The target was flavin reductase (NADH) from Alphaproteobacteria.

Target sequence: MAEGGPTLSSPLQTGFRSAMRRLSSAVGVVTAHSPQGAVGMAATSITSLTMDPPTLLLCVNRSNSFHARMAQDELFAVNLLSDHQRDISIAFGGAMRHEDRFTVGRWGEDDHGLPWLEEAQANLTCRVAKLVPYGTHTVVIAGIEAVRVAETISPLIYQDGSYL

Starting nanobody (VHH), numbered sequentially: QVQLVESGGGMVQPGGSLRLSCAASGFTFSDYSMSWVRRAPGKGPEWVSTINRNGSKISYADSVKGRFTISRDNAKNTLYLQMNSLKPEDTALYYCATEEEPFSQIETHWGQGTQVTVSS

Folding the sequences together gives this model.
Amino acid sequence: MAEGGPTLSSPLQTGFRSAMRRLSSAVGVVTAHSPQGAVGMAATSITSLTMDPPTLLLCVNRSNSFHARMAQDELFAVNLLSDHQRDISIAFGGAMRHEDRFTVGRWGEDDHGLPWLEEAQANLTCRVAKLVPYGTHTVVIAGIEAVRVAETISPLIYQDGSYL
Amino acid sequence: QVQLVESGGGMVQPGGSLRLSCAASGFTFSDYSMSWVRRAPGKGPEWVSTINRNGSKISYADSVKGRFTISRDNAKNTLYLQMNSLKPEDTALYYCATEEEPFSQIETHWGQGTQVTVSS
């Protein structure tokens, strides 16, 4: 398995996977800068945490190269995808090398130069407030510093291994 | 290590047919949805079709509905794409893909691709 464990699943792991497949999730692409240019990954674990101050969390696999960007006070963007942006999710989900991903879709920037996906449902500039490592993943808690939203709600949704 | 190896591509006239195969190893194939994705020259990836674990739920891009049929054989760890009524715009590298885990991140595993060329 790509997560560093054995390829065989226990009965509990199989059951848990089945349970989680019932959840519908909005698809996002998280983006940041690195010394080698813009980087990003597709994600479905984006969750609001609190409004005081406005804060979200997401879970980042420690084996994903994007994880290197997640450090205290670092900036990143969350780009919630529109229902017509499935091919961008595919590119950022590993179908393309990191340096080539930004050739898919049209990209603007926030005030800090972070990539913001045009026509996305929402763009949020985030600053890492806290990192909680746990096993294969790190929970990233981040405060919101800027927001743009689309005029209509038409999100890309992922459920049961498929885009809806 | 997840491995996906596509085969069955080739050159075919418009209106022709091809059947693509994808041999999977290094993971429990029957636990994962599988997809076909294609890249035309100079373009980014385009999703083609997805089939869930047991084949009970299948979806297609509008551009291929009625012409392409996705299937899987979980006993043989193999994904298939039957392509009929092929058009020049179907010319692309075709990749099979799987999602690693359904609940935290979308990370697509991806083969080397098999070339399909539709021309007179």

Nothing was assayed: all structures and effects on binding are model predictions.

The first variant combined Lys57Phe in CDR2 with Glu101Asp in CDR3. Lys57 had no consistent target contact, and Glu101 only grazed the target's Arg17. Computed binding fell sharply, so the starting design remained the incumbent. The variant could not be placed reliably on the target, leaving no contacts to explain the drop.

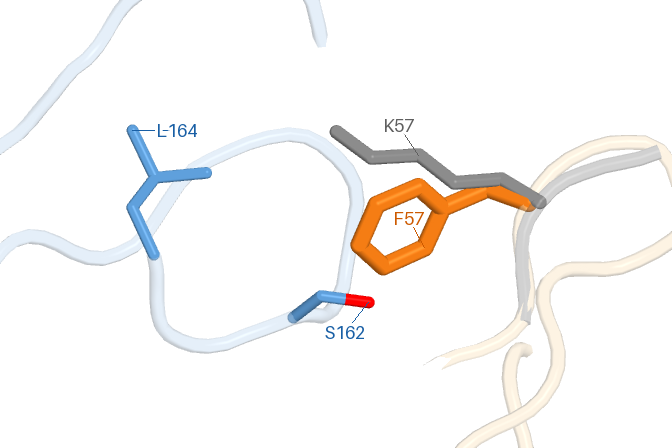
Lys57Phe overlaid on the starting pose, with the old side chain gray, the new one orange, and target Ser162 and Leu164 blue. Dashes in these pictures mark polar contacts in a single prediction; a bond that most other predictions lack is treated as absent in the text.

Ser104Gly removed a CDR3 side chain. The serine had hydrogen-bonded to target His137 and, through its backbone, to target Thr44 and Ser45. This variant outperformed the start in silico and became the incumbent. Gly104 kept the backbone bond to Thr44, and the backbone of binder Phe103 gained one to His137. Glycine may have let the loop settle more comfortably into a tight space.

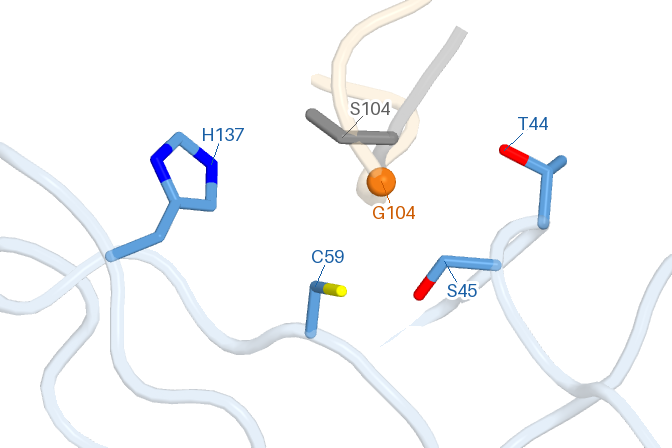
Ser104Gly beside target Thr44, Ser45, Cys59 and His137.

Gln105Asp changed a CDR3 residue that lay against target Met41, Val60 and Asn61 and hydrogen-bonded to the target backbone at Cys59 and Asn61. The mutation was predicted to weaken binding. Aspartate gained a hydrogen bond to target Asn64 but lost Cys59 and Val60, while binder Ile106 lost its packing against target Val27, Tyr158 and Tyr163. The shorter, charged side chain probably shifted the loop.

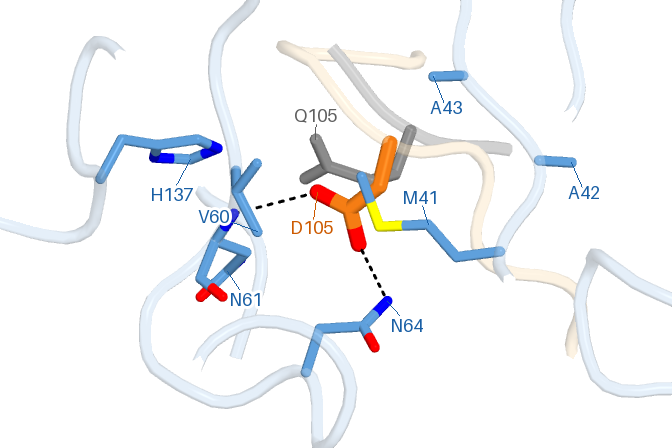
Gln105Asp with target Met41, Val60, Asn61 and Asn64.

Ile106Phe enlarged the CDR3 side chain nestled among target Val27, Thr44, Tyr158 and Tyr163. Computed binding went down. The ring kept those partners and added target Ala42, but two backbone hydrogen bonds disappeared: binder Phe103 to target His137, and binder Thr108 to target Gly93. This largely hydrophobic pocket seemed to accept extra bulk only by displacing the surrounding loop.

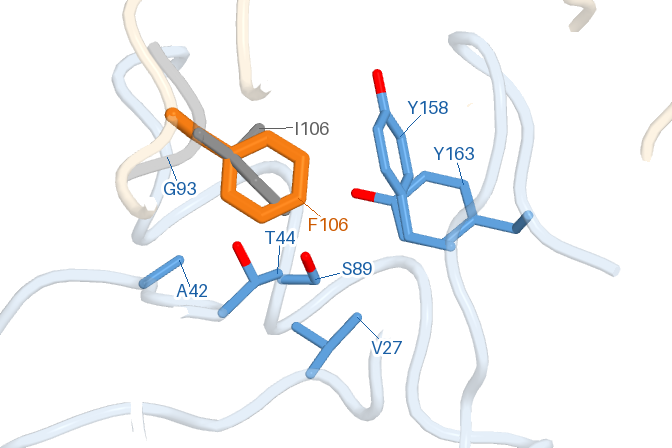
Ile106Phe among target Val27, Ala42, Thr44, Tyr158 and Tyr163.

Gln105Glu put an acid of similar size in place of the amide that contacted target Met41, Cys59, Val60 and Asn61. It underperformed the incumbent in silico. Glutamate exchanged all those contacts for a hydrogen bond to target Asn64, apparently a poor trade in this version of the loop.

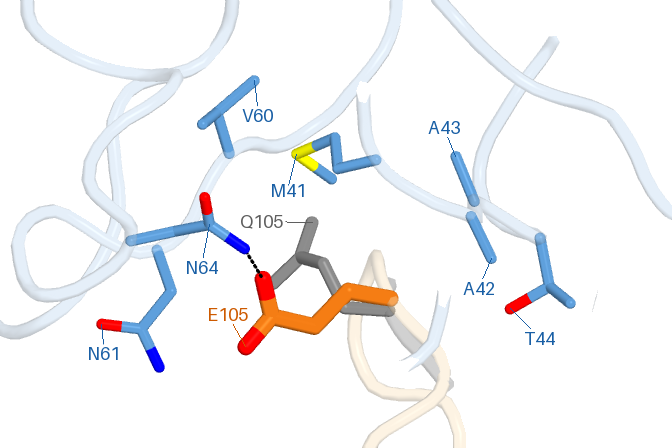
Gln105Glu near target Met41, Val60, Asn61 and Asn64.

Pro102Met and Phe103Gly came together in CDR3. Pro102 had no regular partner, while Phe103 rested on target Phe16 and bonded through its backbone to target His137. Computed binding went up, and both mutations joined the incumbent. Met102 took over the Phe16 contact, and Gly103 kept the backbone bond. Binder Glu100 gained a salt bridge to target Arg17, and binder Glu101 settled against target Thr44. A more flexible loop may have fitted better, though neither mutation was tested alone.

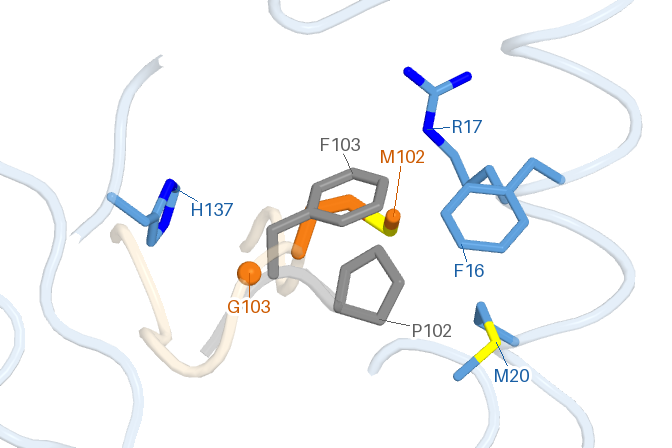
Pro102Met and Phe103Gly with target Phe16, Arg17, Met20 and His137.

The next variant paired Tyr32Met in CDR1 with Glu100Ile in CDR3. Tyr32 had touched target Gly5 and Pro6 and hydrogen-bonded to the Gly5 backbone and to target Arg17. Glu100 had touched Pro6 and formed the Arg17 salt bridge. The pair was predicted to weaken binding. Met32 merely brushed target Arg21, and Ile100 retained only Pro6. Removing both polar partners of Arg17 was a plausible cause.

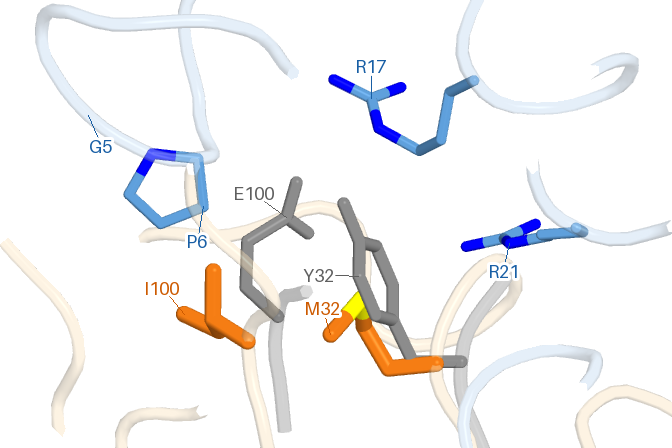
Tyr32Met and Glu100Ile near target Gly5, Pro6, Arg17 and Arg21.

Gly103Phe and Gly104Ser restored the original residues where the glycines made backbone bonds to target His137 and Thr44. The variant underperformed in silico. Phe103 reached target Met20, and Ser104 contacted target Cys59 and His137. Binder Glu101 left Thr44 for a salt bridge with target Arg21, and the bridge from binder Glu100 to target Arg17 broke. The added side chains likely rearranged the loop at a net cost.

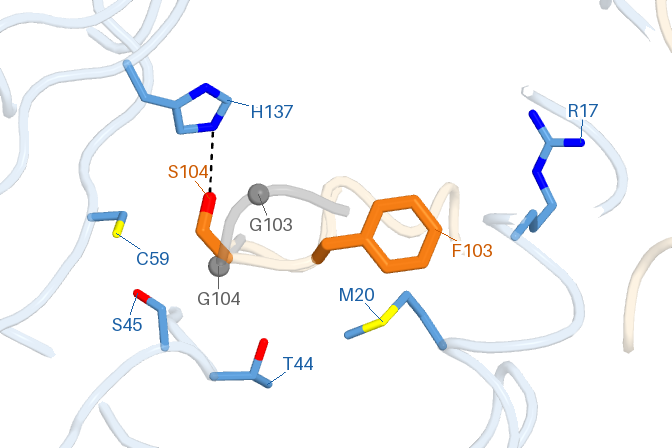
Gly103Phe and Gly104Ser beside target Met20, Thr44, Cys59 and His137.

Ser33Asp in CDR1 and Gly103Glu in CDR3 added two acids. Ser33 had skimmed target Asp160, Gly161 and Ser162, and Gly103 held its backbone bond to target His137. Computed binding declined. Asp33 hydrogen-bonded to Ser162, and Glu103 bonded to target Asn61 while keeping His137, so the contacts did not explain the result. The cost of partly burying new charges was one possibility.

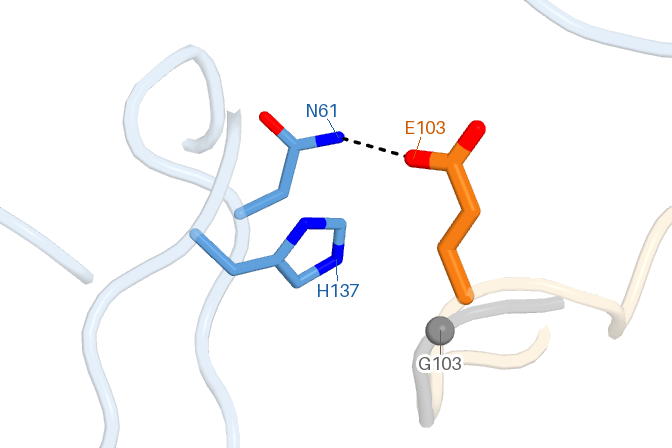
Gly103Glu with target Asn61 and His137.

Glu101Tyr replaced a CDR3 acid that hydrogen-bonded to target Thr44 and leaned on both it and target Tyr158. The mutation was predicted to weaken binding. Tyrosine touched target Tyr158 and Gly161 but lost Thr44, suggesting that the polar contact was worth more than added aromatic surface.

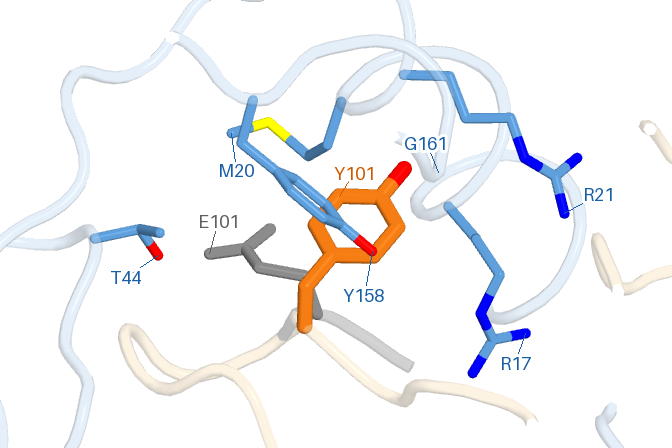
Glu101Tyr near target Thr44, Tyr158 and Gly161.

Gln105Glu was tried again, now in the loop carrying Met102 and Gly103. Here the glutamine touched target Met41 and Val60 and bonded to the target backbone at Cys59 and Asn61. Computed binding was essentially unchanged, and the incumbent stayed. This time glutamate kept Met41 and the Asn61 bond while adding target Asn64, which may be why this loop tolerated it.

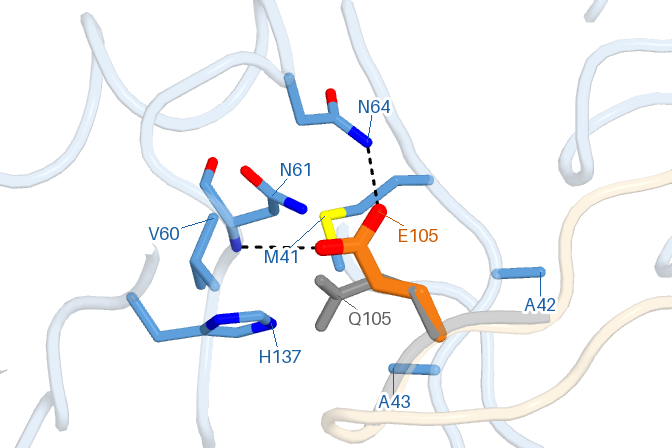
Gln105Glu among target Met41, Val60, Asn61 and Asn64.

Another variant combined Arg53Lys in CDR2 with Gln105Glu. Arg53 had formed a salt bridge with target Asp160 while sitting near the like-charged target Arg21, and Gln105 had the contacts just described. The pair roughly matched the incumbent in silico and was not kept. Lys53 lost the bridge and remained near Arg21, while Glu105 again contacted target Met41, Asn61 and Asn64. The bridge therefore seemed to contribute little.

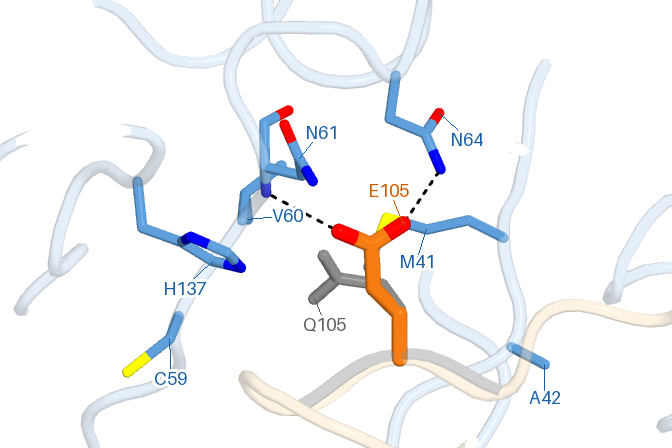
Gln105Glu beside target Met41, Cys59, Asn61 and Asn64.

Glu99Leu altered a CDR3 residue in only glancing contact with target Ile90, Tyr158, Gly161 and Tyr163. Computed binding dropped. Leucine settled against Tyr163, but binder Glu100 lost its salt bridge to target Arg17. Glu99 may have helped position the loop.

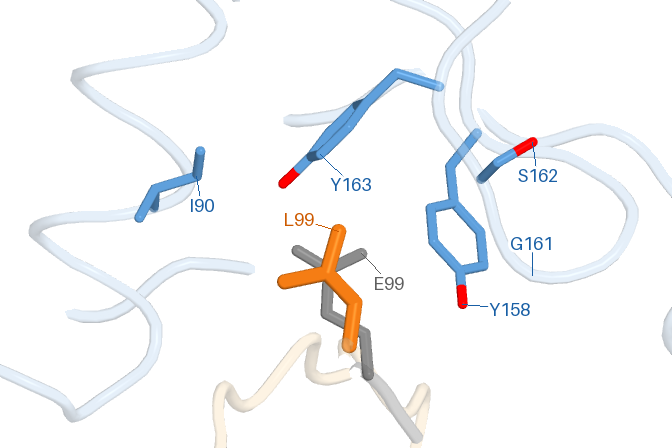
Glu99Leu with target Ile90, Tyr158, Gly161 and Tyr163.

Met102Lys and Glu107Tyr changed two CDR3 positions. Met102 had rested on target Phe16, and Glu107 scarcely reached target Gly93. The pair was predicted to strengthen binding and was carried forward. Tyr107 hydrogen-bonded to target Asn64, while Lys102 gave up Phe16 and only grazed target His137. Binder Pro45 and Glu99 gained packing against target Val104 and Tyr158, respectively, although the salt bridge to target Arg17 was lost. The tyrosine's reach may have helped, but the two mutations were never separated.

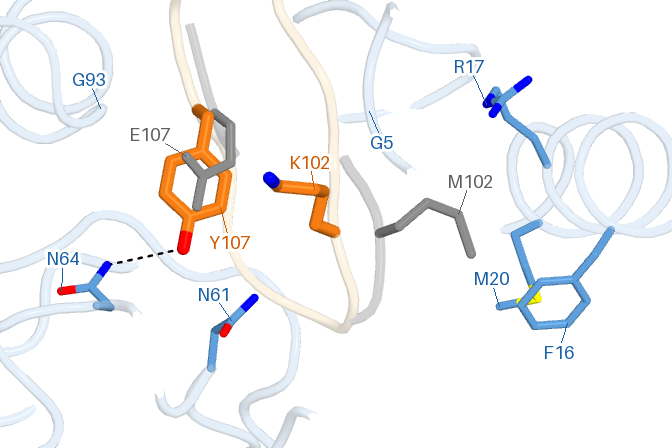
Met102Lys and Glu107Tyr near target Phe16, Arg17, Asn64 and Gly93.

Gly104Trp and Gln105His placed rings in the middle of CDR3. Gly104 had paired with the backbone of target Thr44 and Ser45, and Gln105 had contacted target Met41, Val60 and Asn61. The variant underperformed by a wide margin in silico. No dependable binding arrangement emerged, perhaps because tryptophan could not fit where the backbones met, although histidine may also have contributed.

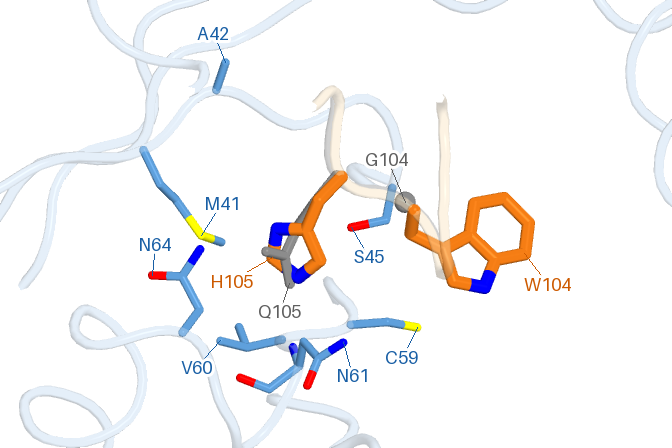
Gly104Trp and Gln105His with target Met41, Ser45, Cys59, Val60 and Asn61.

The best design carried Pro102Lys, Phe103Gly, Ser104Gly and Glu107Tyr relative to the start. It far outperformed the start in silico, and its interface was predicted with confidence.

Final sequence: QVQLVESGGGMVQPGGSLRLSCAASGFTFSDYSMSWVRRAPGKGPEWVSTINRNGSKISYADSVKGRFTISRDNAKNTLYLQMNSLKPEDTALYYCATEEEKGGQIYTHWGQGTQVTVSS

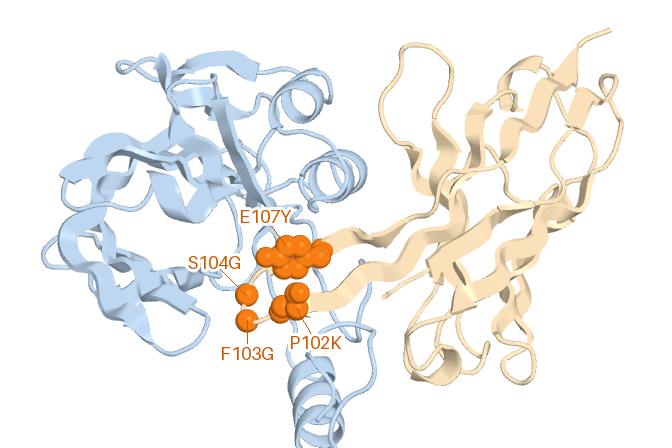
The final complex, with the target pale blue, the binder pale orange, and side chains that differ from the start as orange spheres.

Overall, the predictions favored a CDR3 that lay close enough to bond through its backbone. Binder Gly103 met target His137, Gly104 met target Thr44 and Ser45, Ile106 met target Ala42, and Thr108 met target Gly93. The preferred binder residues were glycine at 104, a neutral amide at 105, isoleucine in the pocket at 106, and glutamates at 99 and 101. Binder Lys102, Gly103 and Tyr107 were favored too, but only as parts of paired mutations. Around this core, the binder's CDR1 aromatics Phe27 and Tyr32 covered target Pro6, and its framework Pro45, Trp47 and Trp110 supplied hydrophobic surface along the target stretch from Arg86 to Met96.

The predictions disfavored aromatics at binder positions 101 and 106, leucine at 99, and paired mutations that added bulk at 103 or 104 or removed the polar groups at 32 and 100. An acid at 105 was at best tolerated, and extra contacts often failed to raise computed binding when they disturbed the rest of the loop.